# Nanobody design against a Bacteroidota endonuclease

Target, an endonuclease from Bacteroidota: MGEFVVYILSSYRANKLYTGHTSDLISRIRSHNEFGKGWTARYRPWHVIYMEFYATKQEALCREKWLKSGVGREFIAKNIKFD

Starting nanobody, numbered sequentially along the chain: EVQLVESGGGLVQPGGSLRLSCAASGFTSSLFLMGWFRQAPGQEREFVALIFLRFGLADYSDSARGRFTISRDNAKNTVYLQMNSLKPEDTGVYFCAAQDGGKRFISLNMDYWGQGTQVTVSS

Here is the predicted structure of the unmutated complex.
């Protein structure tokens, strides 16, 4: 149970956030910080600032979409201290 | 009530090593993460390392990366900070901290704090 993780990464250096989901968090974070070639590679290093667990991929995708929405961004901003 | 008890601090010469321990007790639900912060006299408390207890995923400050290793022993409800290649600037009080399993965000407002253990690096 809880096989899917919705996560948020912060690049403090670049002042950027990245939201995603995965069924293998350790491998995915290593891809973002070490081996991956995508957009997130430009802004390393990344630090995990959020984790939320779901039993199904559909639930995780739904939550990820919500976190990427305008309301979701407000939620994130209220919970991330500006200090 | 959750209690965090640190041990392993002390006086060490530059280049030396110390292993800090933090034993957690009194929790009724799983903890989300545990970690270490430090504070030198006259300085703000700063993040050193954390570990997410479910997956064993670790994260480090820039100053700790490559020299310090955080690890966990879930059977003993204990986390460790192995500090190698210690420098005088590592001197300070090291606090264990933890967040409740109900939290999803990492923040400087950790739910539980230990009393701290002194680490002094001097020749």
């Amino acid at each position: 149970m809880g096989e899917f993780v919705v996560y948020i990464l912060s690049s403090y250096r670049a002042n950027k956030l990245y939201t995603g989901h995965t069924s293998d968090l350790i491998s995915r974070i290593r891809s973002h910080n070490e081996f991956g070639k995508g957009w997130t590679a430009r802004y390393r290093p990344w630090h995990v600032i959020y984790m939320e667990f779901y039993a199904t991929k559909q639930e995780a995708l739904c939550r990820e979409k919500w976190l990427k929405s305008g309301v979701g961004r407000e939620f994130i901003a209220k919970n991330i201290k500006f200090d | 009530e959750v209690q965090l008890v640190e041990s392993g601090g002390g006086l060490v010469q530059p280049g030396g090593s110390l292993r800090l321990s933090c034993a957690a007790s009194g929790f009724t639900s799983s903890l989300f993460l545990m970690g270490w912060f430090r504070q030198a006299p006259g300085q703000e408390r700063e993040f050193v390392a954390l570990i997410f207890l479910r997956f064993g995923l670790a994260d480090y400050s820039d100053s700790a990366r490559g020299r310090f290793t955080i690890s966990r022993d879930n059977a003993k409800n204990t986390v460790y900070l192995q500090m190698n290649s210690l420098k005088p600037e590592d001197t300070g009080v090291y606090f264990c901290a933890a967040q409740d399993g109900g939290k999803r965000f990492i923040s400087l407002n950790m739910d539980y704090w230990g009393q701290g253990t002194q680490v002094t690096v001097s020749s």

All structures and effects on binding described here were predicted by computer, not measured in a laboratory.

Round 1. The CDR2 mutation p.Phe55Tyr was predicted to be harmless but no improvement, so the starting design remained the current lead. Binder Phe55 had rested against target Val5, Leu25, Ile26 and Phe53. Tyrosine kept all but Ile26, while binder Ile106 gained contact with target Val48. This hydrophobic patch apparently had room for a hydroxyl on the ring.

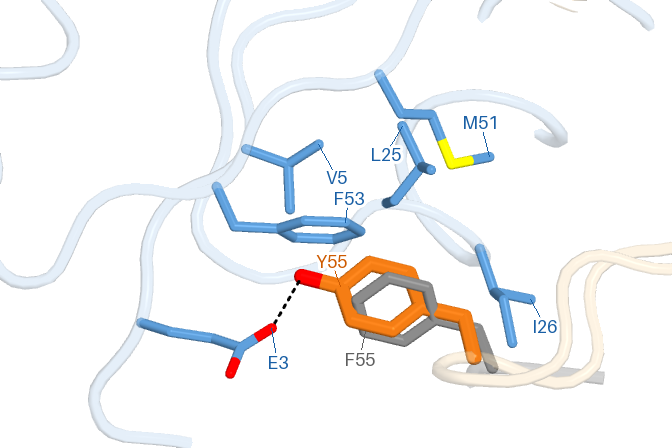
Binder p.Phe55Tyr near target Val5, Leu25, Ile26 and Phe53, with the old side chain gray, the new one orange and target residues blue. In every panel, a dashed line is a polar contact in that particular model; only those that persist from model to model count as bonds in the text.

Round 2. Combining p.Leu57Ile + p.Phe105Tyr, in CDR2 and CDR3, gave a poorer predicted binder. In the current lead, Leu57 touched target Ile26, and binder Phe105 lay among target Tyr50, Phe75, Ile76, Asn79 and Ile80. The variant could not be placed reliably, so this round did not distinguish the effect of altered branching at 57 from that of the hydroxyl at 105.

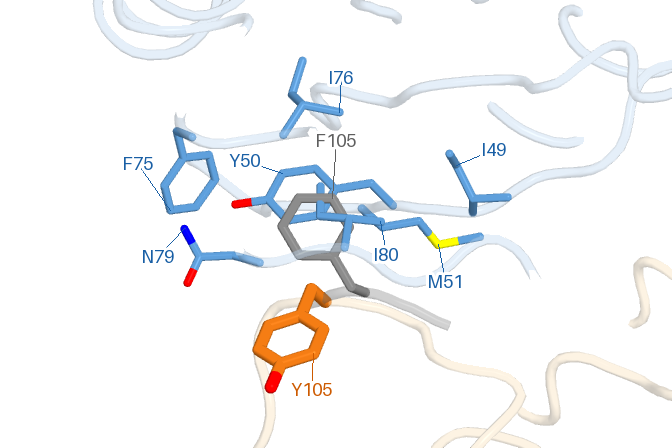
Binder p.Phe105Tyr with target Tyr50, Phe75, Ile76, Asn79 and Ile80.

Round 3. In CDR3, p.Arg104Tyr was predicted to be harmful. The arginine had contacted target Tyr50, formed a salt bridge with Glu52 and shared a backbone hydrogen bond with Met51, although it lay near the like charge of target Arg63. Losing the salt bridge may have mattered in this design, but the variant's placement was too uncertain to tell.

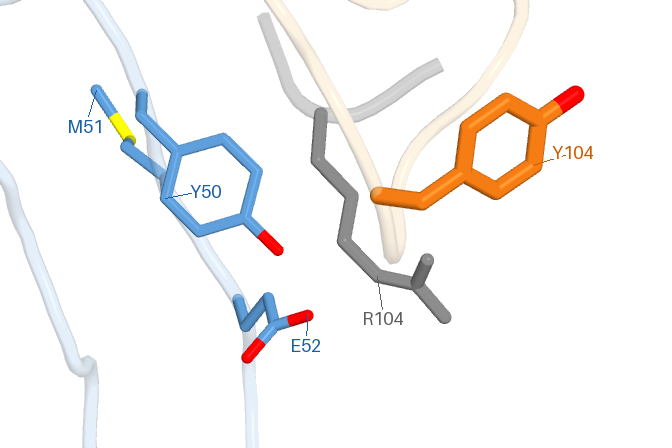
Binder p.Arg104Tyr beside target Tyr50, Met51 and Glu52.

Round 4. With p.Asp59Tyr in CDR2, the modelled interaction got weaker. Binder Asp59 had leaned against target His47 and hydrogen-bonded to it. No dependable arrangement emerged for the variant; plausibly, a bulky phenol could not reproduce a polar contact made by a short carboxylate.

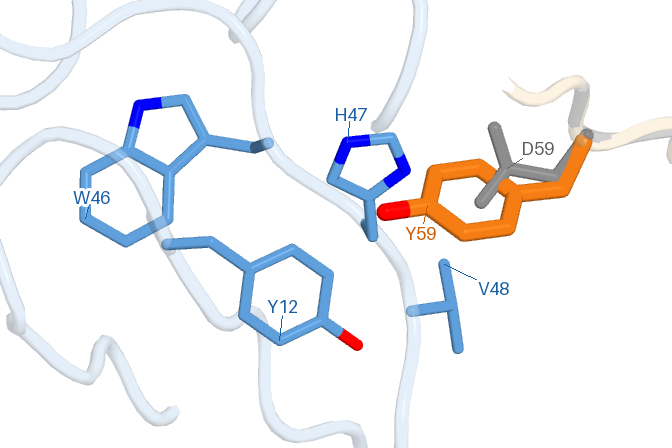
Binder p.Asp59Tyr, overlaid on the earlier design's pose, with target Tyr12, Trp46, His47 and Val48.

Round 5. On its own, p.Phe105Tyr was predicted to be tolerated, leaving the current lead unchanged. The new ring kept target Tyr50 but left the helical patch around Phe75 and Ile80, while binder Leu57 picked up target Ile29. That patch therefore seemed dispensable, and the setback in round 2 probably came from isoleucine at 57 or from the combination.

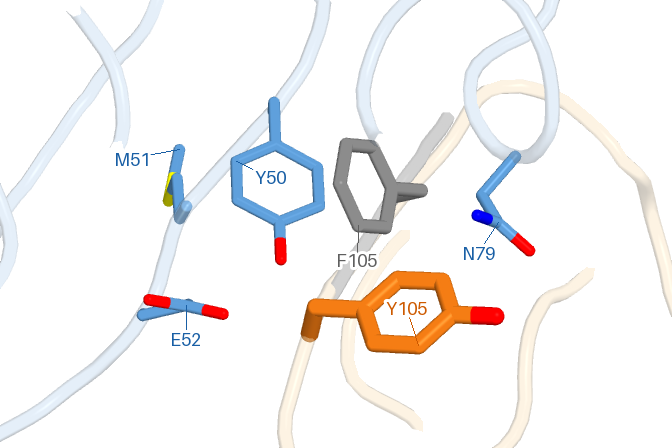
Binder p.Phe105Tyr near target Tyr50, Met51, Glu52 and Asn79, with the old binder overlaid on the new pose.

Round 6. The CDR3 mutation p.Ser107Val made the modelled interaction much stronger, and this variant became the current lead. Serine had made no consistent contact. Valine nestled against target Val48 and Ile49 and formed a backbone hydrogen bond with Ile49. Being nonpolar and inclined to an extended backbone, it probably suited this hydrophobic stretch of strand. The whole binder also shifted. Its Lys103 gained a backbone hydrogen bond with target Phe53 and contact with Tyr54, and its Phe32 reached target Phe53. Binder Phe105 left target Tyr50 and took over from Arg104 as the backbone partner of target Met51, while binder Leu57 lost target Ile26. CDR3 was now paired along the target strand from Ile49 to Phe53.

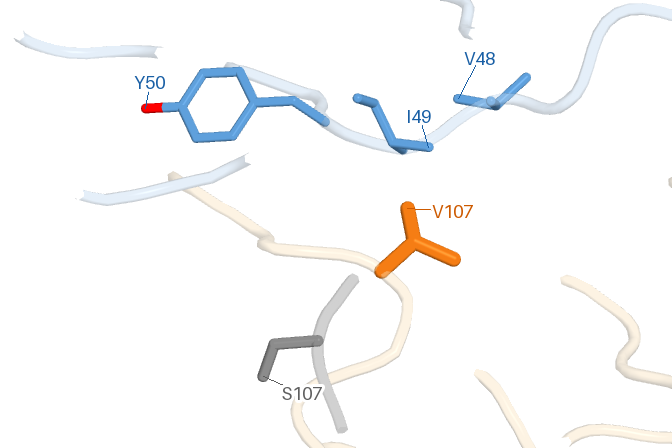
Binder p.Ser107Val beside target Val48, Ile49 and Tyr50, with the old binder overlaid on the new pose.

Round 7. Together, p.Arg104Leu + p.Phe105Tyr were predicted to be damaging and were not kept. Binder Leu104 touched target Tyr50 and Glu52 but could not form the salt bridge, while binder Tyr105 preserved the contacts with target Met51 and Phe53. The lost charge pair was the most visible difference, yet neither mutation was tried alone in this lead, so the cause remained open.

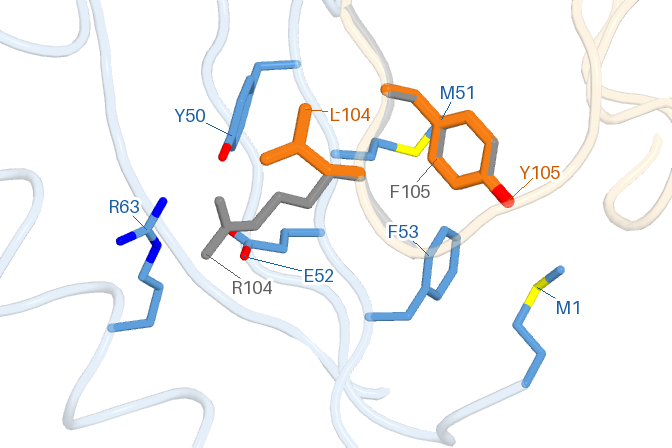
Binder p.Arg104Leu + p.Phe105Tyr with target Tyr50, Met51, Glu52, Phe53 and Arg63.

Round 8. The CDR2 pair p.Phe55Ala + p.Leu57Ile produced a far poorer predicted binder. In the current lead, Phe55 covered target Leu25, Ile26 and Phe53, and binder Leu57 met target Ile29. The variant had no trustworthy position on the target. Trimming a ring to a methyl group may have removed useful hydrophobic surface, but isoleucine at 57, also present in round 2, could have contributed.

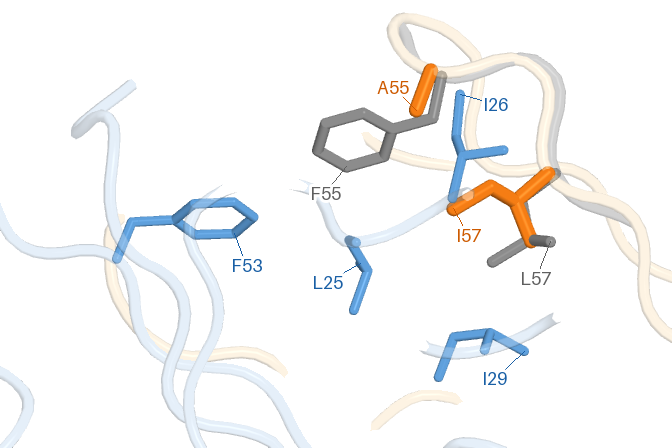
Binder p.Phe55Ala + p.Leu57Ile near target Leu25, Ile26, Ile29 and Phe53.

Round 9. After p.Phe32Tyr + p.Phe52Gln, in CDR1 and CDR2, the modelled interaction got much weaker. Both phenylalanines had pressed against target Met51, with Phe32 also meeting target Phe53. Adding polar groups around a greasy methionine was a likely cost, although the new contacts could not be established and neither mutation could be blamed separately.

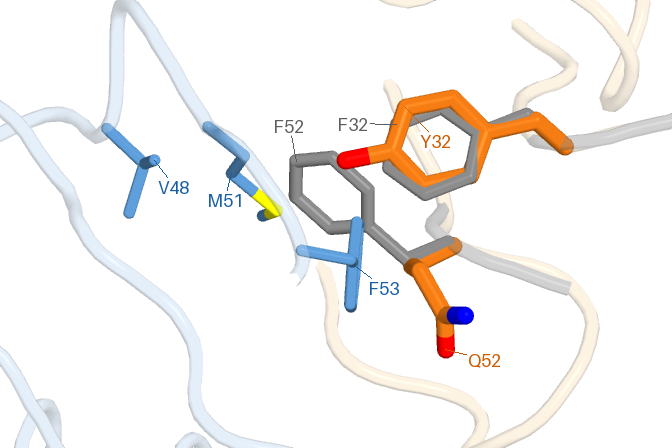
Binder p.Phe32Tyr + p.Phe52Gln, overlaid on the earlier design's pose, with target Val48, Met51 and Phe53.

Round 10. The CDR3 combination p.Lys103Arg + p.Val107Thr was predicted to be harmful. Binder Lys103 had engaged target Phe53 and Tyr54, and binder Val107 had held target Val48 and Ile49. Neither replacement maintained any lasting contact. Both changes were chemically modest, yet together they undid the backbone pairing at each end of the strand.

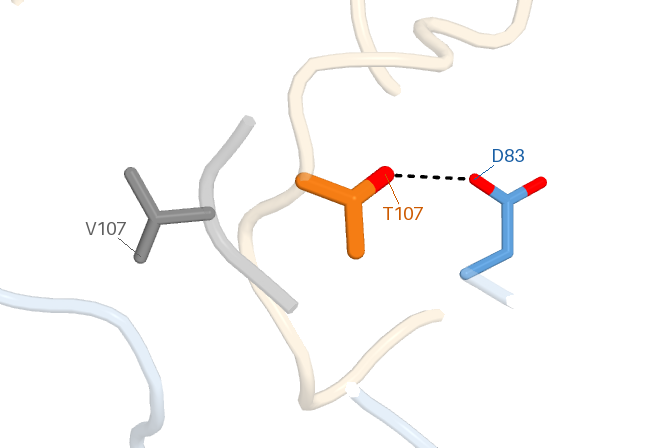
Binder p.Val107Thr and target Asp83, with the old binder overlaid on the new pose.

Round 11. Introducing p.Phe105Ile in CDR3 gave a better predicted binder, which became the current lead. Like phenylalanine, isoleucine contacted target Met51 and Phe53 and made the backbone hydrogen bond with Met51. Binder Lys103 added a hydrogen bond to the backbone of target Phe53. The unchanged partners at 105 did not explain the gain, though a beta-branched residue may have steadied the extended shape needed for strand pairing.

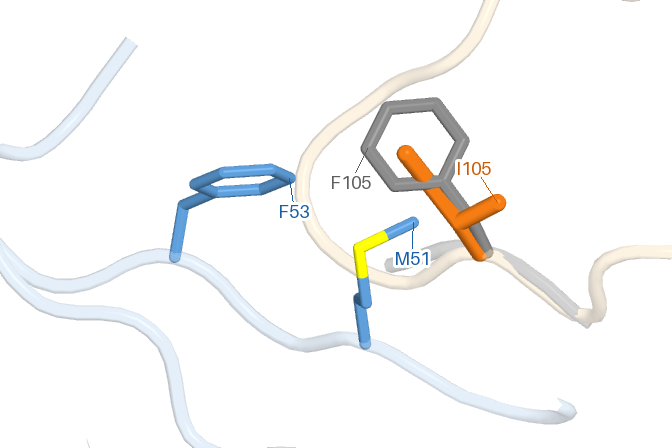
Binder p.Phe105Ile beside target Met51 and Phe53.

Round 12. With p.Lys103Ile, the modelled interaction stayed about as strong, and the current lead stood. Isoleucine retained the backbone pairing with target Phe53 but gave up lysine's additional hydrogen bond and its contact with target Tyr54. This suggested that position 103 contributed mostly through its main chain.

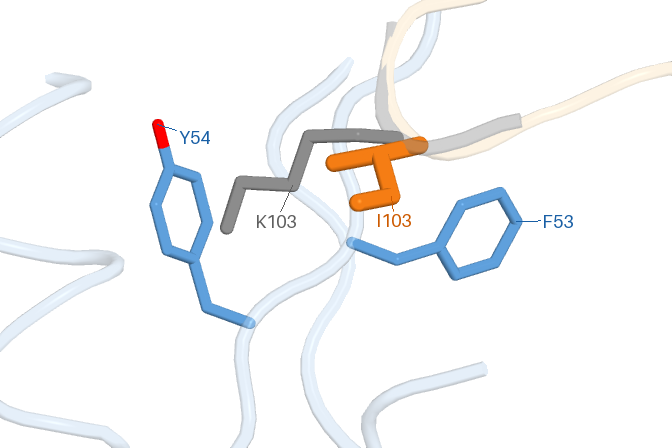
Binder p.Lys103Ile with target Phe53 and Tyr54.

Round 13. The mutations p.Leu53Phe + p.Lys103Arg, in CDR2 and CDR3, were predicted to be harmless but were not carried forward. Binder position 53 had no regular target partner before or after. Arg103 kept the backbone pairing with target Phe53 and the contact with Tyr54. Elsewhere, binder Leu31 reached target Phe53, binder Phe32 lost target Met51 and Phe53, and binder Phe52 lost target Val48. Arginine's acceptance here pointed toward threonine as the problem in round 10.

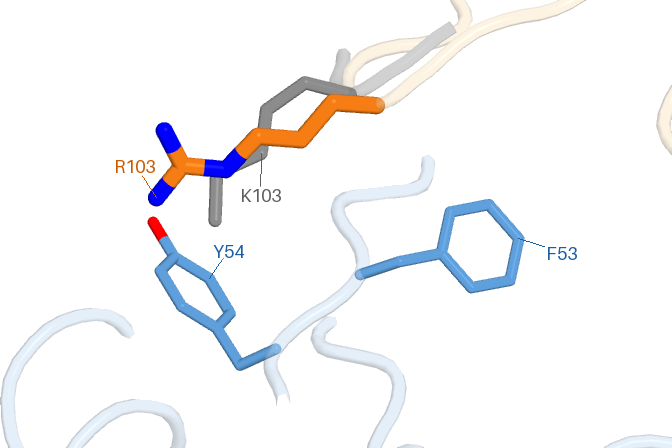
Binder p.Lys103Arg next to target Phe53 and Tyr54.

Round 14. In CDR3, p.Gly102Ala made neither a better nor a poorer predicted binder, so glycine stayed. Either residue only grazed target Phe53. Binder Phe52 lost target Val48, and binder Lys103 lost its additional hydrogen bond, without evident cost. The added methyl group seemed to find little to engage.

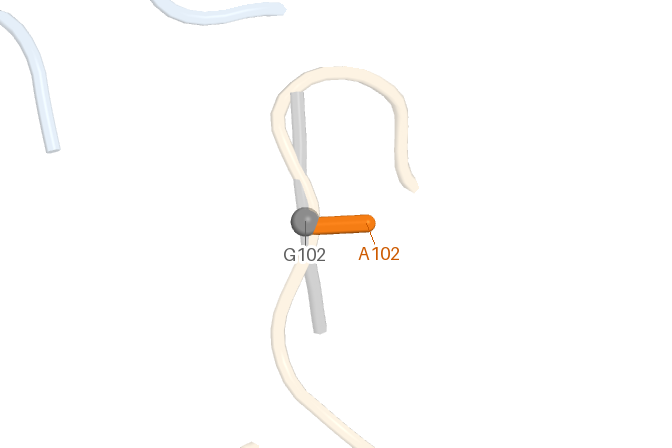
Binder p.Gly102Ala, with no target residue near enough to be drawn.

Round 15. Tried alone, p.Val107Thr was predicted to be severely damaging. Threonine lost valine's contacts with target Val48 and Ile49, including the backbone hydrogen bond, and touched Tyr50 instead; binder Arg65 newly met target Pro45. Threonine has nearly the shape of valine, with a hydroxyl replacing a methyl. Branching alone thus appeared insufficient, probably because burying a polar group here was costly.

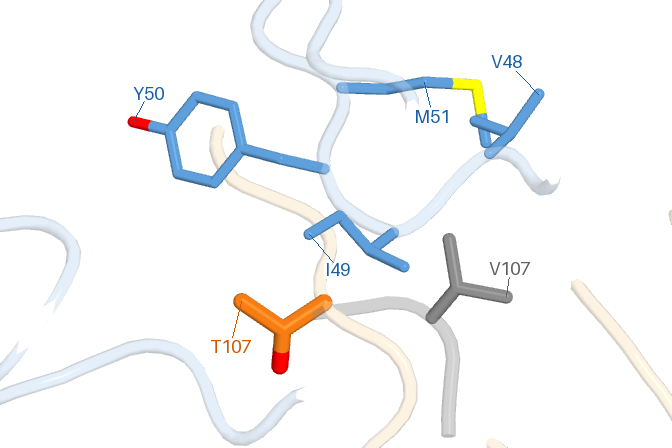
Binder p.Val107Thr alongside target Val48, Ile49, Tyr50 and Met51.

Round 16. Applied to the current lead, p.Arg104Tyr was predicted to be tolerated, without displacing it. Tyrosine still touched target Glu52 but lost the salt bridge and the Tyr50 contact, perhaps offset by removing a positive charge near target Arg63. The same mutation had been harmful in round 3, before the pose shifted, so arginine's value seemed to depend on its surroundings. Losing the salt bridge also looked insufficient to explain round 7.

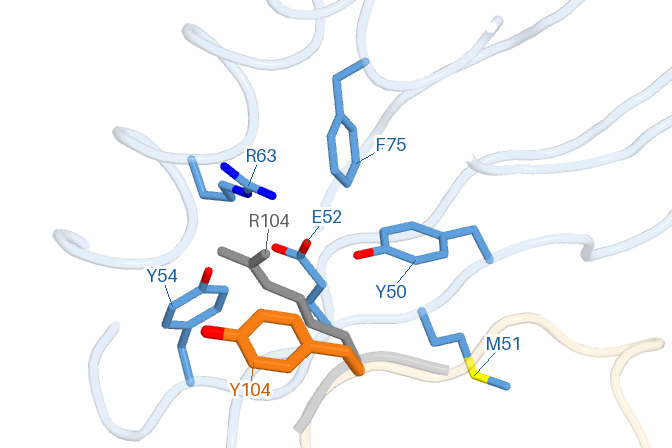
Binder p.Arg104Tyr among target Tyr50, Glu52, Tyr54, Arg63 and Phe75.

Round 17. With p.Val107Glu, the modelled interaction got far weaker. Where valine had fitted against target Val48 and Ile49, the glutamate variant yielded no credible bound arrangement. A carboxylate is expensive to strip of water, and the outcome agreed with serine and threonine in suggesting that this site favored a nonpolar side chain.

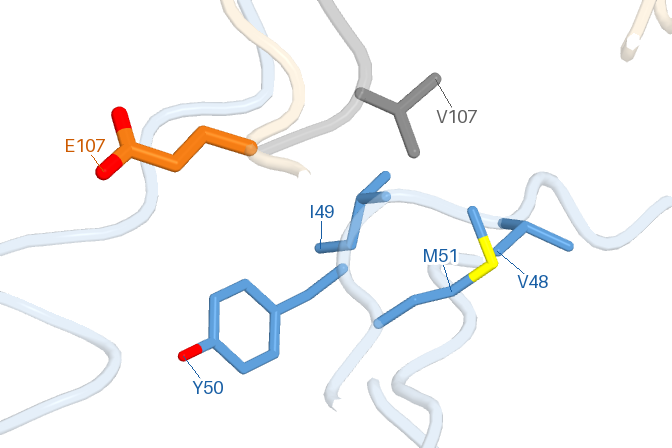
Binder p.Val107Glu, overlaid on the earlier design's pose, with target Val48, Ile49, Tyr50 and Met51.

Round 18. The pair p.Gly56Asp + p.Met110Leu, in CDR2 and CDR3, was predicted to be advantageous and entered the current lead. Neither position contacted the target consistently before or after. Binder Leu57 regained target Ile26, while binder Arg54 lost target Met1 and binder Phe55 lost target Leu25 and Phe53. These contacts did not account for the gain. An indirect effect on loop shape was possible, but neither mutation could be credited individually.

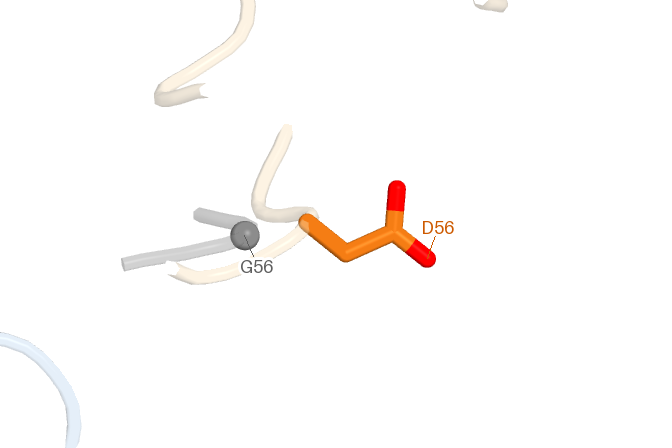
Binder p.Gly56Asp, with no target residue close enough to appear.

The best design overall carried p.Gly56Asp + p.Phe105Ile + p.Ser107Val + p.Met110Leu. It was a far better predicted binder than the starting nanobody, and its interface was modelled with confidence.

Final sequence: EVQLVESGGGLVQPGGSLRLSCAASGFTSSLFLMGWFRQAPGQEREFVALIFLRFDLADYSDSARGRFTISRDNAKNTVYLQMNSLKPEDTGVYFCAAQDGGKRIIVLNLDYWGQGTQVTVSS

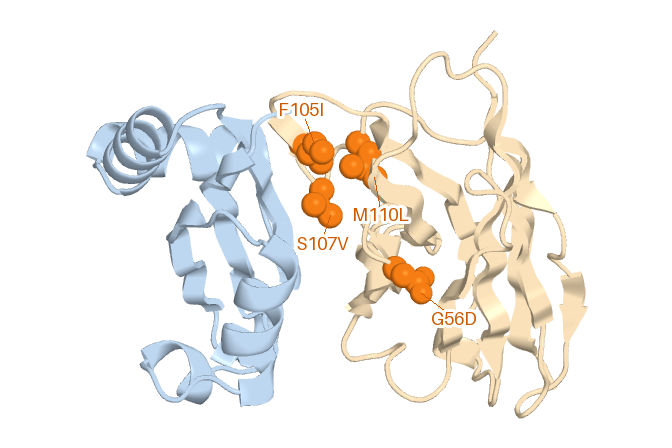
The whole final complex, with the target pale blue, the binder pale orange and side chains that differ from the start as orange spheres.

The predictions favored a CDR3 running along the target's strand, with binder positions 103, 105 and 107 making backbone hydrogen bonds to target Phe53, Met51 and Ile49, respectively. The clearest preference was for nonpolar, beta-branched valine at 107, and isoleucine was preferred to phenylalanine at 105. Position 103 accepted lysine, isoleucine or arginine. Binder Arg104 ended with a salt bridge to target Glu52 and a hydrogen bond to Tyr50, although tyrosine served about equally once Ile105 and Val107 were present. Binder Ile106 and Leu108 added nonpolar contacts with target Tyr50 and Phe82, but were never varied.

Around that strand, the favored design placed binder Phe32 and Phe52 on target Met51, hydrophobic Phe55 and Leu57 on target Ile26, and the short, polar Asp59 against target His47. Binder Asp56 and Leu110 were favored as a pair, for reasons unknown. The predictions argued against tyrosine at 59, against making 32 and 52 more polar together, and against combining alanine at 55 with isoleucine at 57. Most consistently, they disfavored a polar or charged side chain at 107.